Client: Which surface of the target, a DUF2141 domain-containing protein from Glaciecola, does this nanobody cover?

The target is: MNLFQQLTLGSILVLSATAFTQAAEIQLTVSNIQVAKGSIQIAIFNSEETYNNGKAVVTKSIKVTADKLDVSFPNLIDGEYAIKLLHDENDNGRLDTNLVGMPTEGYGFSNNAGRFGPASYADANFAVVGDTPITINIR

The starting nanobody is: QVQLVESGGALVQPGGSLRLSCAASGFTFNIWAIRWYRQAPGKEREWVAGMLVDYEKTSYEDSVKGRFTISRDDARNTVYLQMNSLKPEDTAVYYCNVLGAGDYWGQGTQVTVSS

Consultant: It covers strands bearing Ala43, Phe45, Lys84 and Leu86, plus loops around Gly54, Leu95 and Gly101. Numbering is sequential along each chain, with no antibody scheme. All structures and binding effects here are computed predictions rather than laboratory measurements.

Client: In the binder, Ala33 grazes target Leu95, while Asp54 lies against target Phe45 and forms a salt bridge with Lys84. Which way does binding move with Ala33Met and Asp54Glu?

Consultant: Predicted binding deteriorates sharply, and no reliable pose emerges. Methionine may crowd the interface, or the longer glutamate may misplace its charge; the pair cannot tell us which.

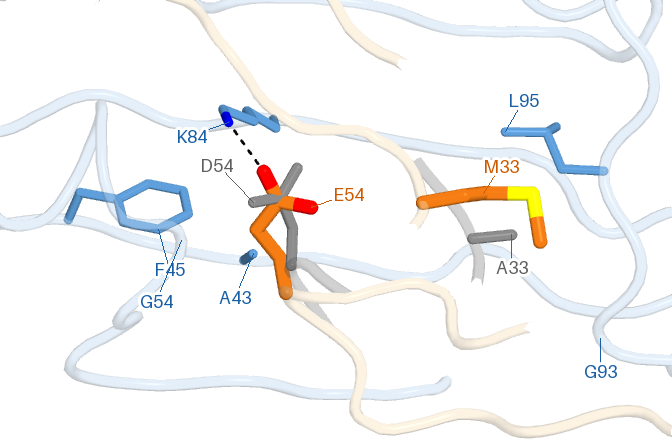
Asp54Glu and Ala33Met near target Phe45, Lys84 and Leu95, with old side chains gray, new ones orange and target residues blue. Only one of the repeated predictions is pictured each time, with dashes for its possible hydrogen bonds; the description keeps to bonds found in a majority of the models.

Client: Binder Leu99, in CDR3, rests on target Leu95 and Thr97. How does Leu99Asn compare with the start?

Consultant: It is predicted to bind more weakly, with an uncertain pose. Losing nonpolar contact may be costly in this sequence, and the start remains the working design.

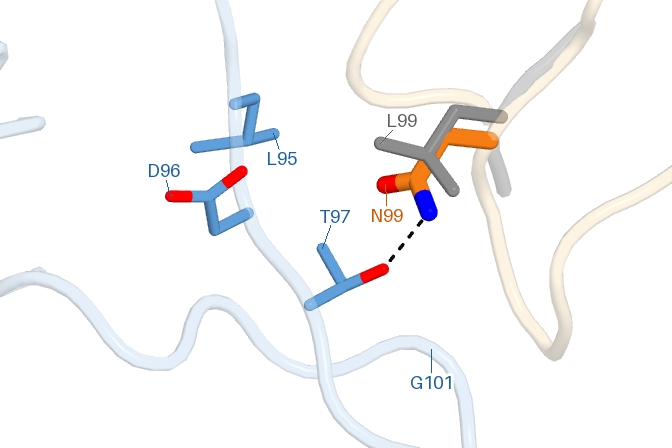
Leu99Asn beside target Leu95 and Thr97.

Client: Tyr55, in CDR2, covers target Gln41, Ile42, Ala43, Lys84 and Leu86. Is the binder worse after Tyr55Gln?

Consultant: Yes, it is predicted to bind far worse and cannot be placed reliably. Flexible, polar glutamine probably cannot replace a broad ring lying across these strands.

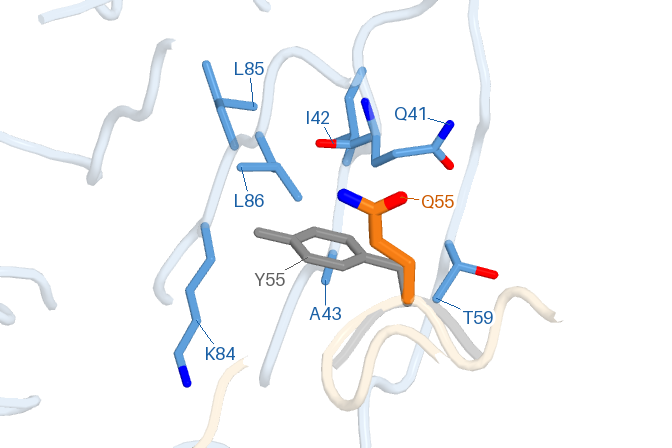
Tyr55Gln laid onto the earlier design's pose, near target Gln41, Ala43 and Leu86.

Client: Do Asp54Asn and Tyr55Leu, at those same CDR2 contacts around target Lys84, make a weaker binder?

Consultant: Yes, much weaker in the prediction, with no dependable pose. The salt bridge's negative charge and the aromatic ring disappear together, so either could be responsible.

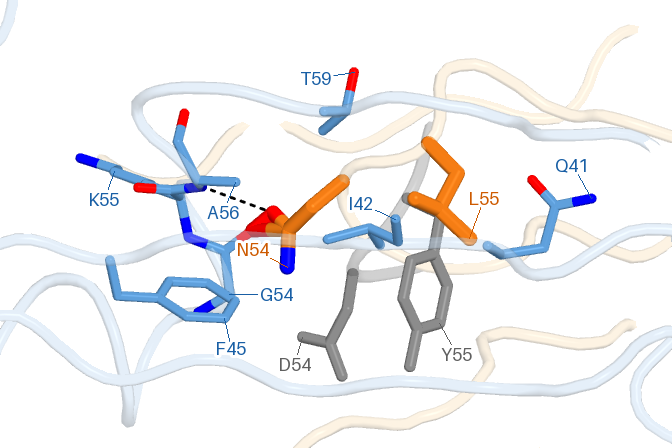
Tyr55Leu and Asp54Asn near target Gln41, Phe45 and Thr59.

Client: Tyr55Phe changes that ring on the strands, and Gly100Arg changes a CDR3 residue that brushes target Gly101. Which way does binding go?

Consultant: Predicted binding improves, and both mutations enter the working design. Phe55 keeps the ring's contacts and adds target Leu85, Arg100 still only brushes Gly101, and binder Asp74 settles against target Lys55. The tyrosine hydroxyl seems dispensable, although neither mutation can take sole credit.

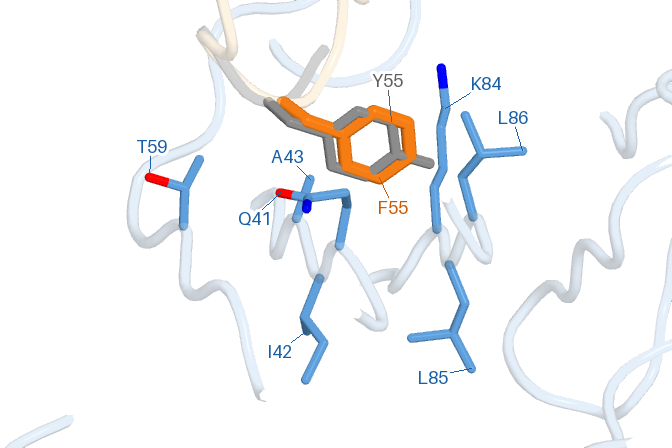
Tyr55Phe among target Ala43, Lys84, Leu85 and Leu86.

Client: Binder Asp54 pairs with target Lys84, and Gly102 in CDR3 skims target Thr97 and Gly101. How does Asp54Met with Gly102Asn compare?

Consultant: It is expected to bind far more weakly than the working design, and its placement is unresolved. Methionine cannot form the salt bridge, a plausible cause, though replacing glycine may contribute.

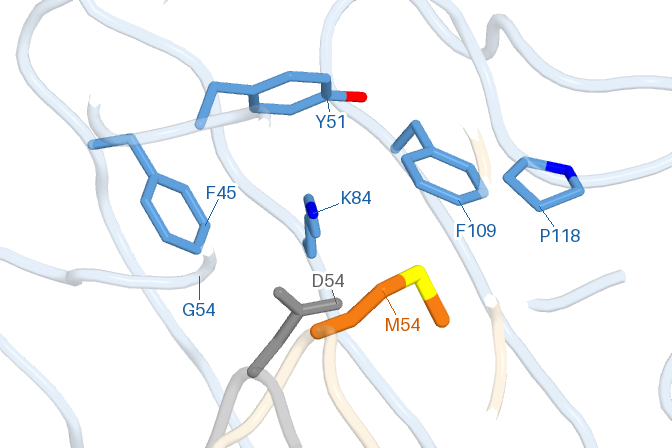
Asp54Met near target Phe45 and Lys84.

Client: Arg35, in CDR1, hydrogen-bonds to the backbone of target Leu95, while binder Phe55 spans the strands. Is binding worse after Arg35Tyr and Phe55Leu?

Consultant: Yes, far worse as modelled, with no trustworthy pose. Tyrosine probably cannot reproduce arginine's hydrogen bond, and leucine offers less surface than a ring.

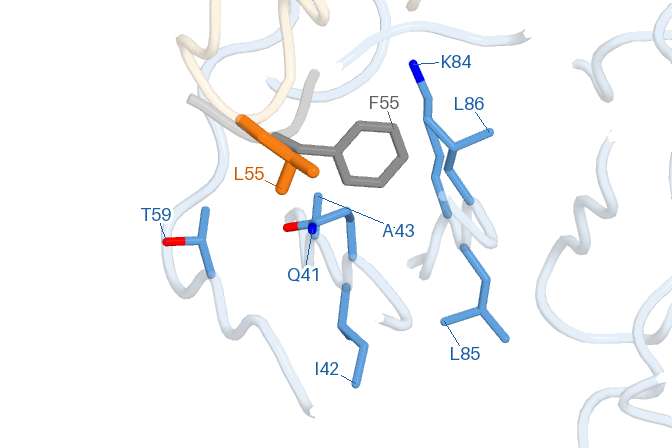
Phe55Leu near target Gln41, Ala43 and Leu86.

Client: Leu52, in CDR2, contacts target Leu86, Gly93 and Leu95, and binder Leu99 meets Leu95 too. Do Leu52Val and Leu99Phe weaken binding?

Consultant: Yes, the predicted loss is large, and the pose is uncertain. Shortening one side chain while enlarging the other may spoil the fit around target Leu95.

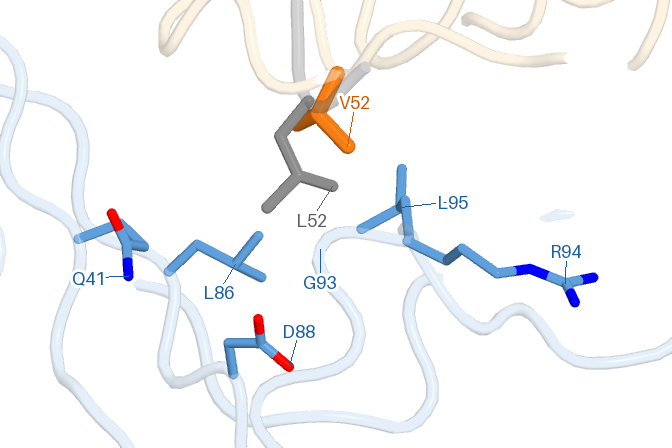
Leu52Val beside target Leu86, Gly93 and Leu95.

Client: Binder Val53 and Ala101 lightly touch target Gly54 and Gly101, respectively. What direction does binding take with Val53Thr and Ala101Val?

Consultant: Predicted binding deteriorates. Thr53 stays marginal, while Val101 gains contact with target Gly101 and Pro118, so the contacts do not explain the loss.

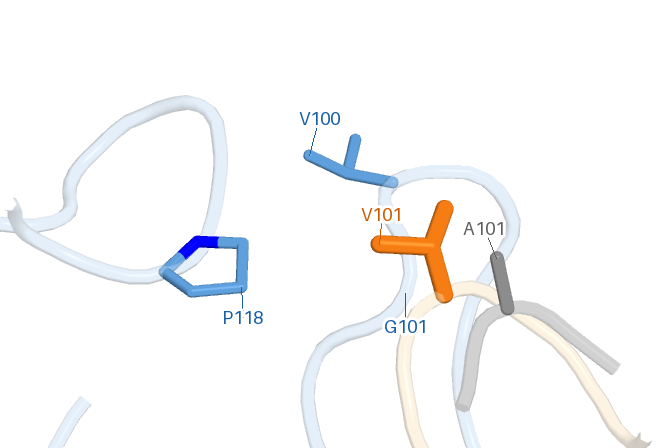
Ala101Val near target Gly101 and Pro118.

Client: Binder Leu99 still rests on target Leu95 and Thr97. How does Leu99Asn compare now that Phe55 and Arg100 are present?

Consultant: It is predicted to bind more tightly and becomes the working design. Asn99 retains contact with Leu95, while binder Trp32 gains target Pro118 and binder Ala33 closes onto Leu95. The same mutation was unfavorable in the starting sequence, so its effect appears to depend on how the rest of the binder sits.

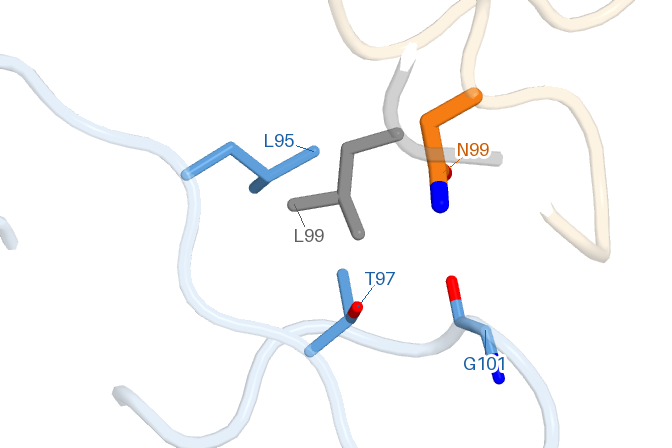
Leu99Asn beside target Leu95, Thr97 and Gly101.

Client: In CDR2, Val53 grazes target Gly54, and Ser59 now hydrogen-bonds to the backbone of target Gly93. Is the design worse with Val53Thr and Ser59Asn?

Consultant: Yes, its computed binding is far worse. Thr53 remains peripheral, while Asn59 bonds to the backbone of target Asn92 instead. Short serine may suit this loop better, but Val53Thr appears in both this and an earlier losing pair, so it cannot be cleared.

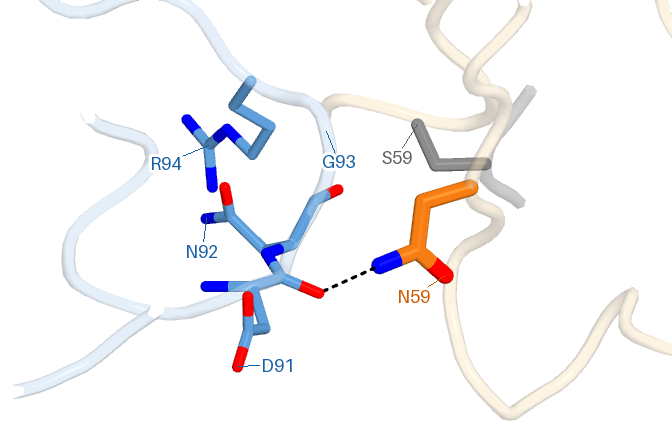
Ser59Asn beside target Asn92 and Gly93.

Client: Phe29, in CDR1, leans on target Asn52, and binder Ala101 hardly reaches target Gly101. Do Phe29Lys and Ala101Phe make a weaker binder?

Consultant: A stronger one, the prediction says, and both are carried forward. Lys29 keeps the Asn52 contact, and Phe101 spreads over target Met102, Pro103, Tyr107, Gly117 and Pro118, as binder Trp32 leaves Pro118. A ring covering this largely nonpolar patch is a likely explanation, though it is not tested alone.

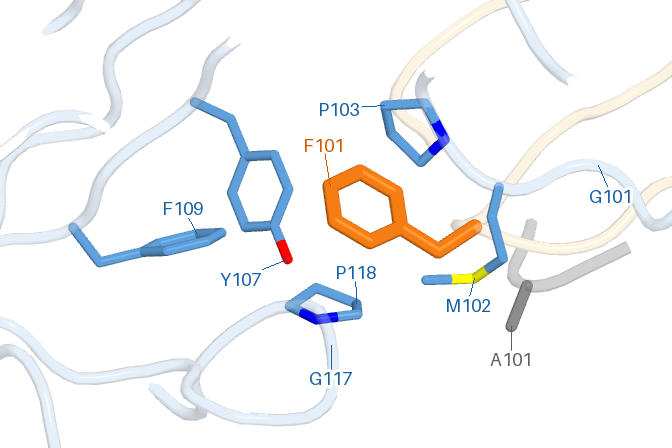
Ala101Phe among target Met102, Pro103, Tyr107 and Pro118.

Client: Thr28 in CDR1 has no consistent contact, and Asp103 in CDR3 skims target Val100 and Gly101. Which way do Thr28Tyr and Asp103Asn move binding?

Consultant: Modelled binding improves, giving a new working design. Tyr28 finds no lasting partner, and Asn103 adds only a faint touch on target Leu99. Elsewhere, binder Asn30 gains hydrogen bonds to target Lys84 and the Ala119 backbone, and binder Asp74 presses on target Lys55. Binder Arg35 loses a bond to target Thr97, and Ser59 loosens against target Gly93. The benefit may therefore be indirect.

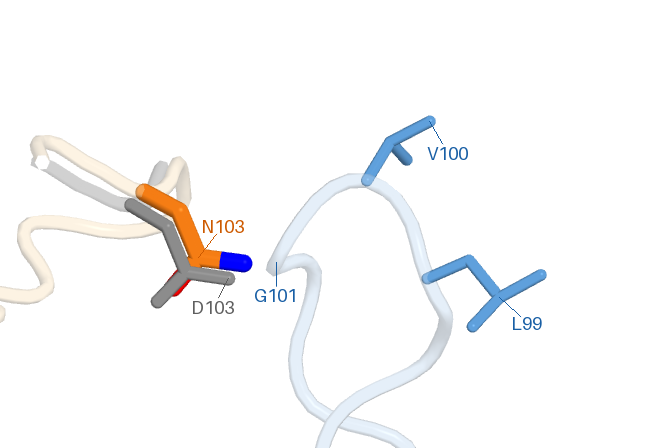
Asp103Asn near target Leu99, Val100 and Gly101.

Client: Ile31, in CDR1, brushes target Asn52, and binder Phe55 covers the strands. How does Ile31Thr with Phe55Pro compare?

Consultant: It is predicted to bind far more weakly, without a settled pose. Proline removes the aromatic surface and may distort CDR2, though the threonine could also matter.

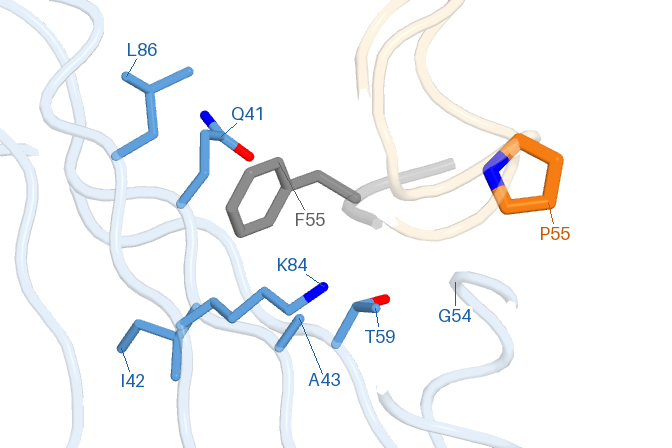
Phe55Pro laid onto the earlier design's pose, near target Ala43, Lys84 and Leu86.

Client: Binder Lys29 contacts target Asn52, and binder Gly102 now shares a backbone hydrogen bond with target Gly101. Is binding worse after Lys29Arg and Gly102Asn?

Consultant: No, it is predicted to be about the same, and the working design stays. Arg29 keeps the contact, as suits a similar long, positive side chain. Asn102 only grazes target Val100 and Gly101, suggesting that the backbone bond is dispensable or its loss is offset.

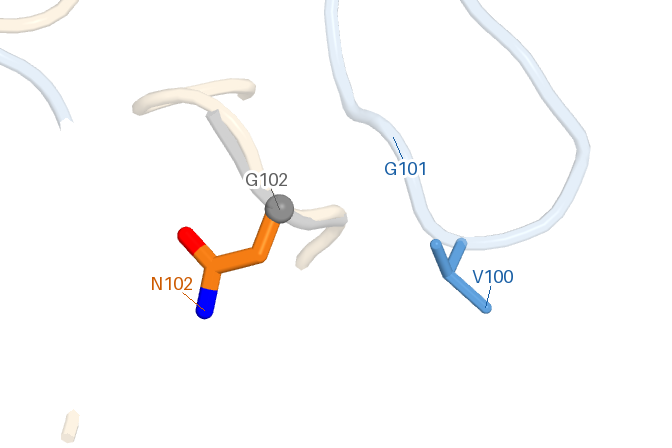
Gly102Asn beside target Val100 and Gly101.

Client: Binder Leu52 nestles against target Leu86, Gly93, Arg94 and Leu95, and binder Arg100 now meets target Pro118. Do Leu52Pro and Arg100Lys weaken binding?

Consultant: Yes, greatly, by prediction. Lys100 still meets Pro118, but Pro52 keeps only Leu95. Binder Trp32, Asp74 and Asn99 also lose packing, although Arg35 regains its bond to target Thr97. The lost reach of leucine is the likelier cause, but it is not isolated.

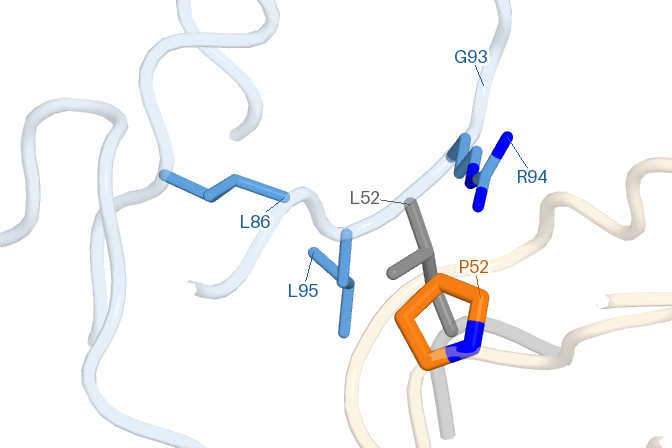
Leu52Pro near target Leu86, Gly93, Arg94 and Leu95.

Client: With binder Phe55 on the strands and Gly102 bonded to target Gly101, which way does binding go after Phe55Leu and Gly102Ile?

Consultant: Predicted binding deteriorates. Leu55 reaches only target Gln41 and Thr59, and Ile102 loses the backbone bond. Binder Trp32 and Phe101 lose target Lys84 and Met102, respectively, and new contacts, including a salt bridge from binder Glu56 to target Lys55, apparently do not compensate. Leucine again seems a poor substitute for the ring, though it always comes with another mutation.

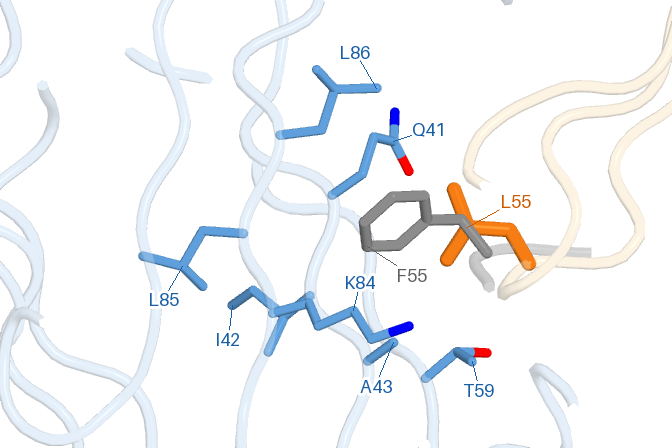
Phe55Leu near target Gln41, Thr59 and Leu86.

Client: Which design is best overall?

Consultant: The one carrying Thr28Tyr, Phe29Lys, Tyr55Phe, Leu99Asn, Gly100Arg, Ala101Phe and Asp103Asn. It is predicted to bind far better than the start, with a confidently modelled interface.

Its sequence is: QVQLVESGGALVQPGGSLRLSCAASGFYKNIWAIRWYRQAPGKEREWVAGMLVDFEKTSYEDSVKGRFTISRDDARNTVYLQMNSLKPEDTAVYYCNVNRFGNYWGQGTQVTVSS

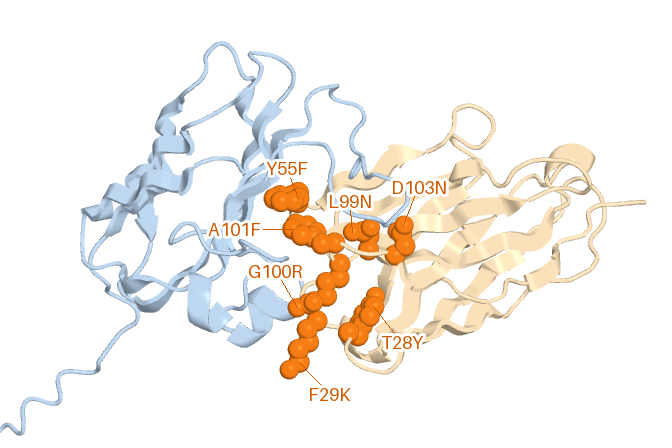
The whole final complex, with the target pale blue, the binder pale orange and side chains that differ from the start as orange spheres.

Client: What does this target want from a binder?

Consultant: The predictions favor aromatic rings on two patches: binder Phe55 over the strands around target Ala43 and Leu86, and binder Phe101 against target Pro103, Tyr107 and Pro118. Binder Trp32, never varied, and Leu52 add nonpolar contact with target Leu86 and Leu95.

Around these, the favored design keeps binder Asp54's negative charge beside target Lys84, and hydrogen bonds from binder Asn30, Arg35 and Ser59 to the target backbone. Asparagine at binder position 99 is favored only once Phe55 and Arg100 are present.

The predictions argue against nonaromatic residues at binder position 55, valine or proline at 52, and replacing Asp54, Arg35 or Ser59. The case for the ring at 55 is firmest, because a single mutation isolates it; the other warnings rest on paired mutations.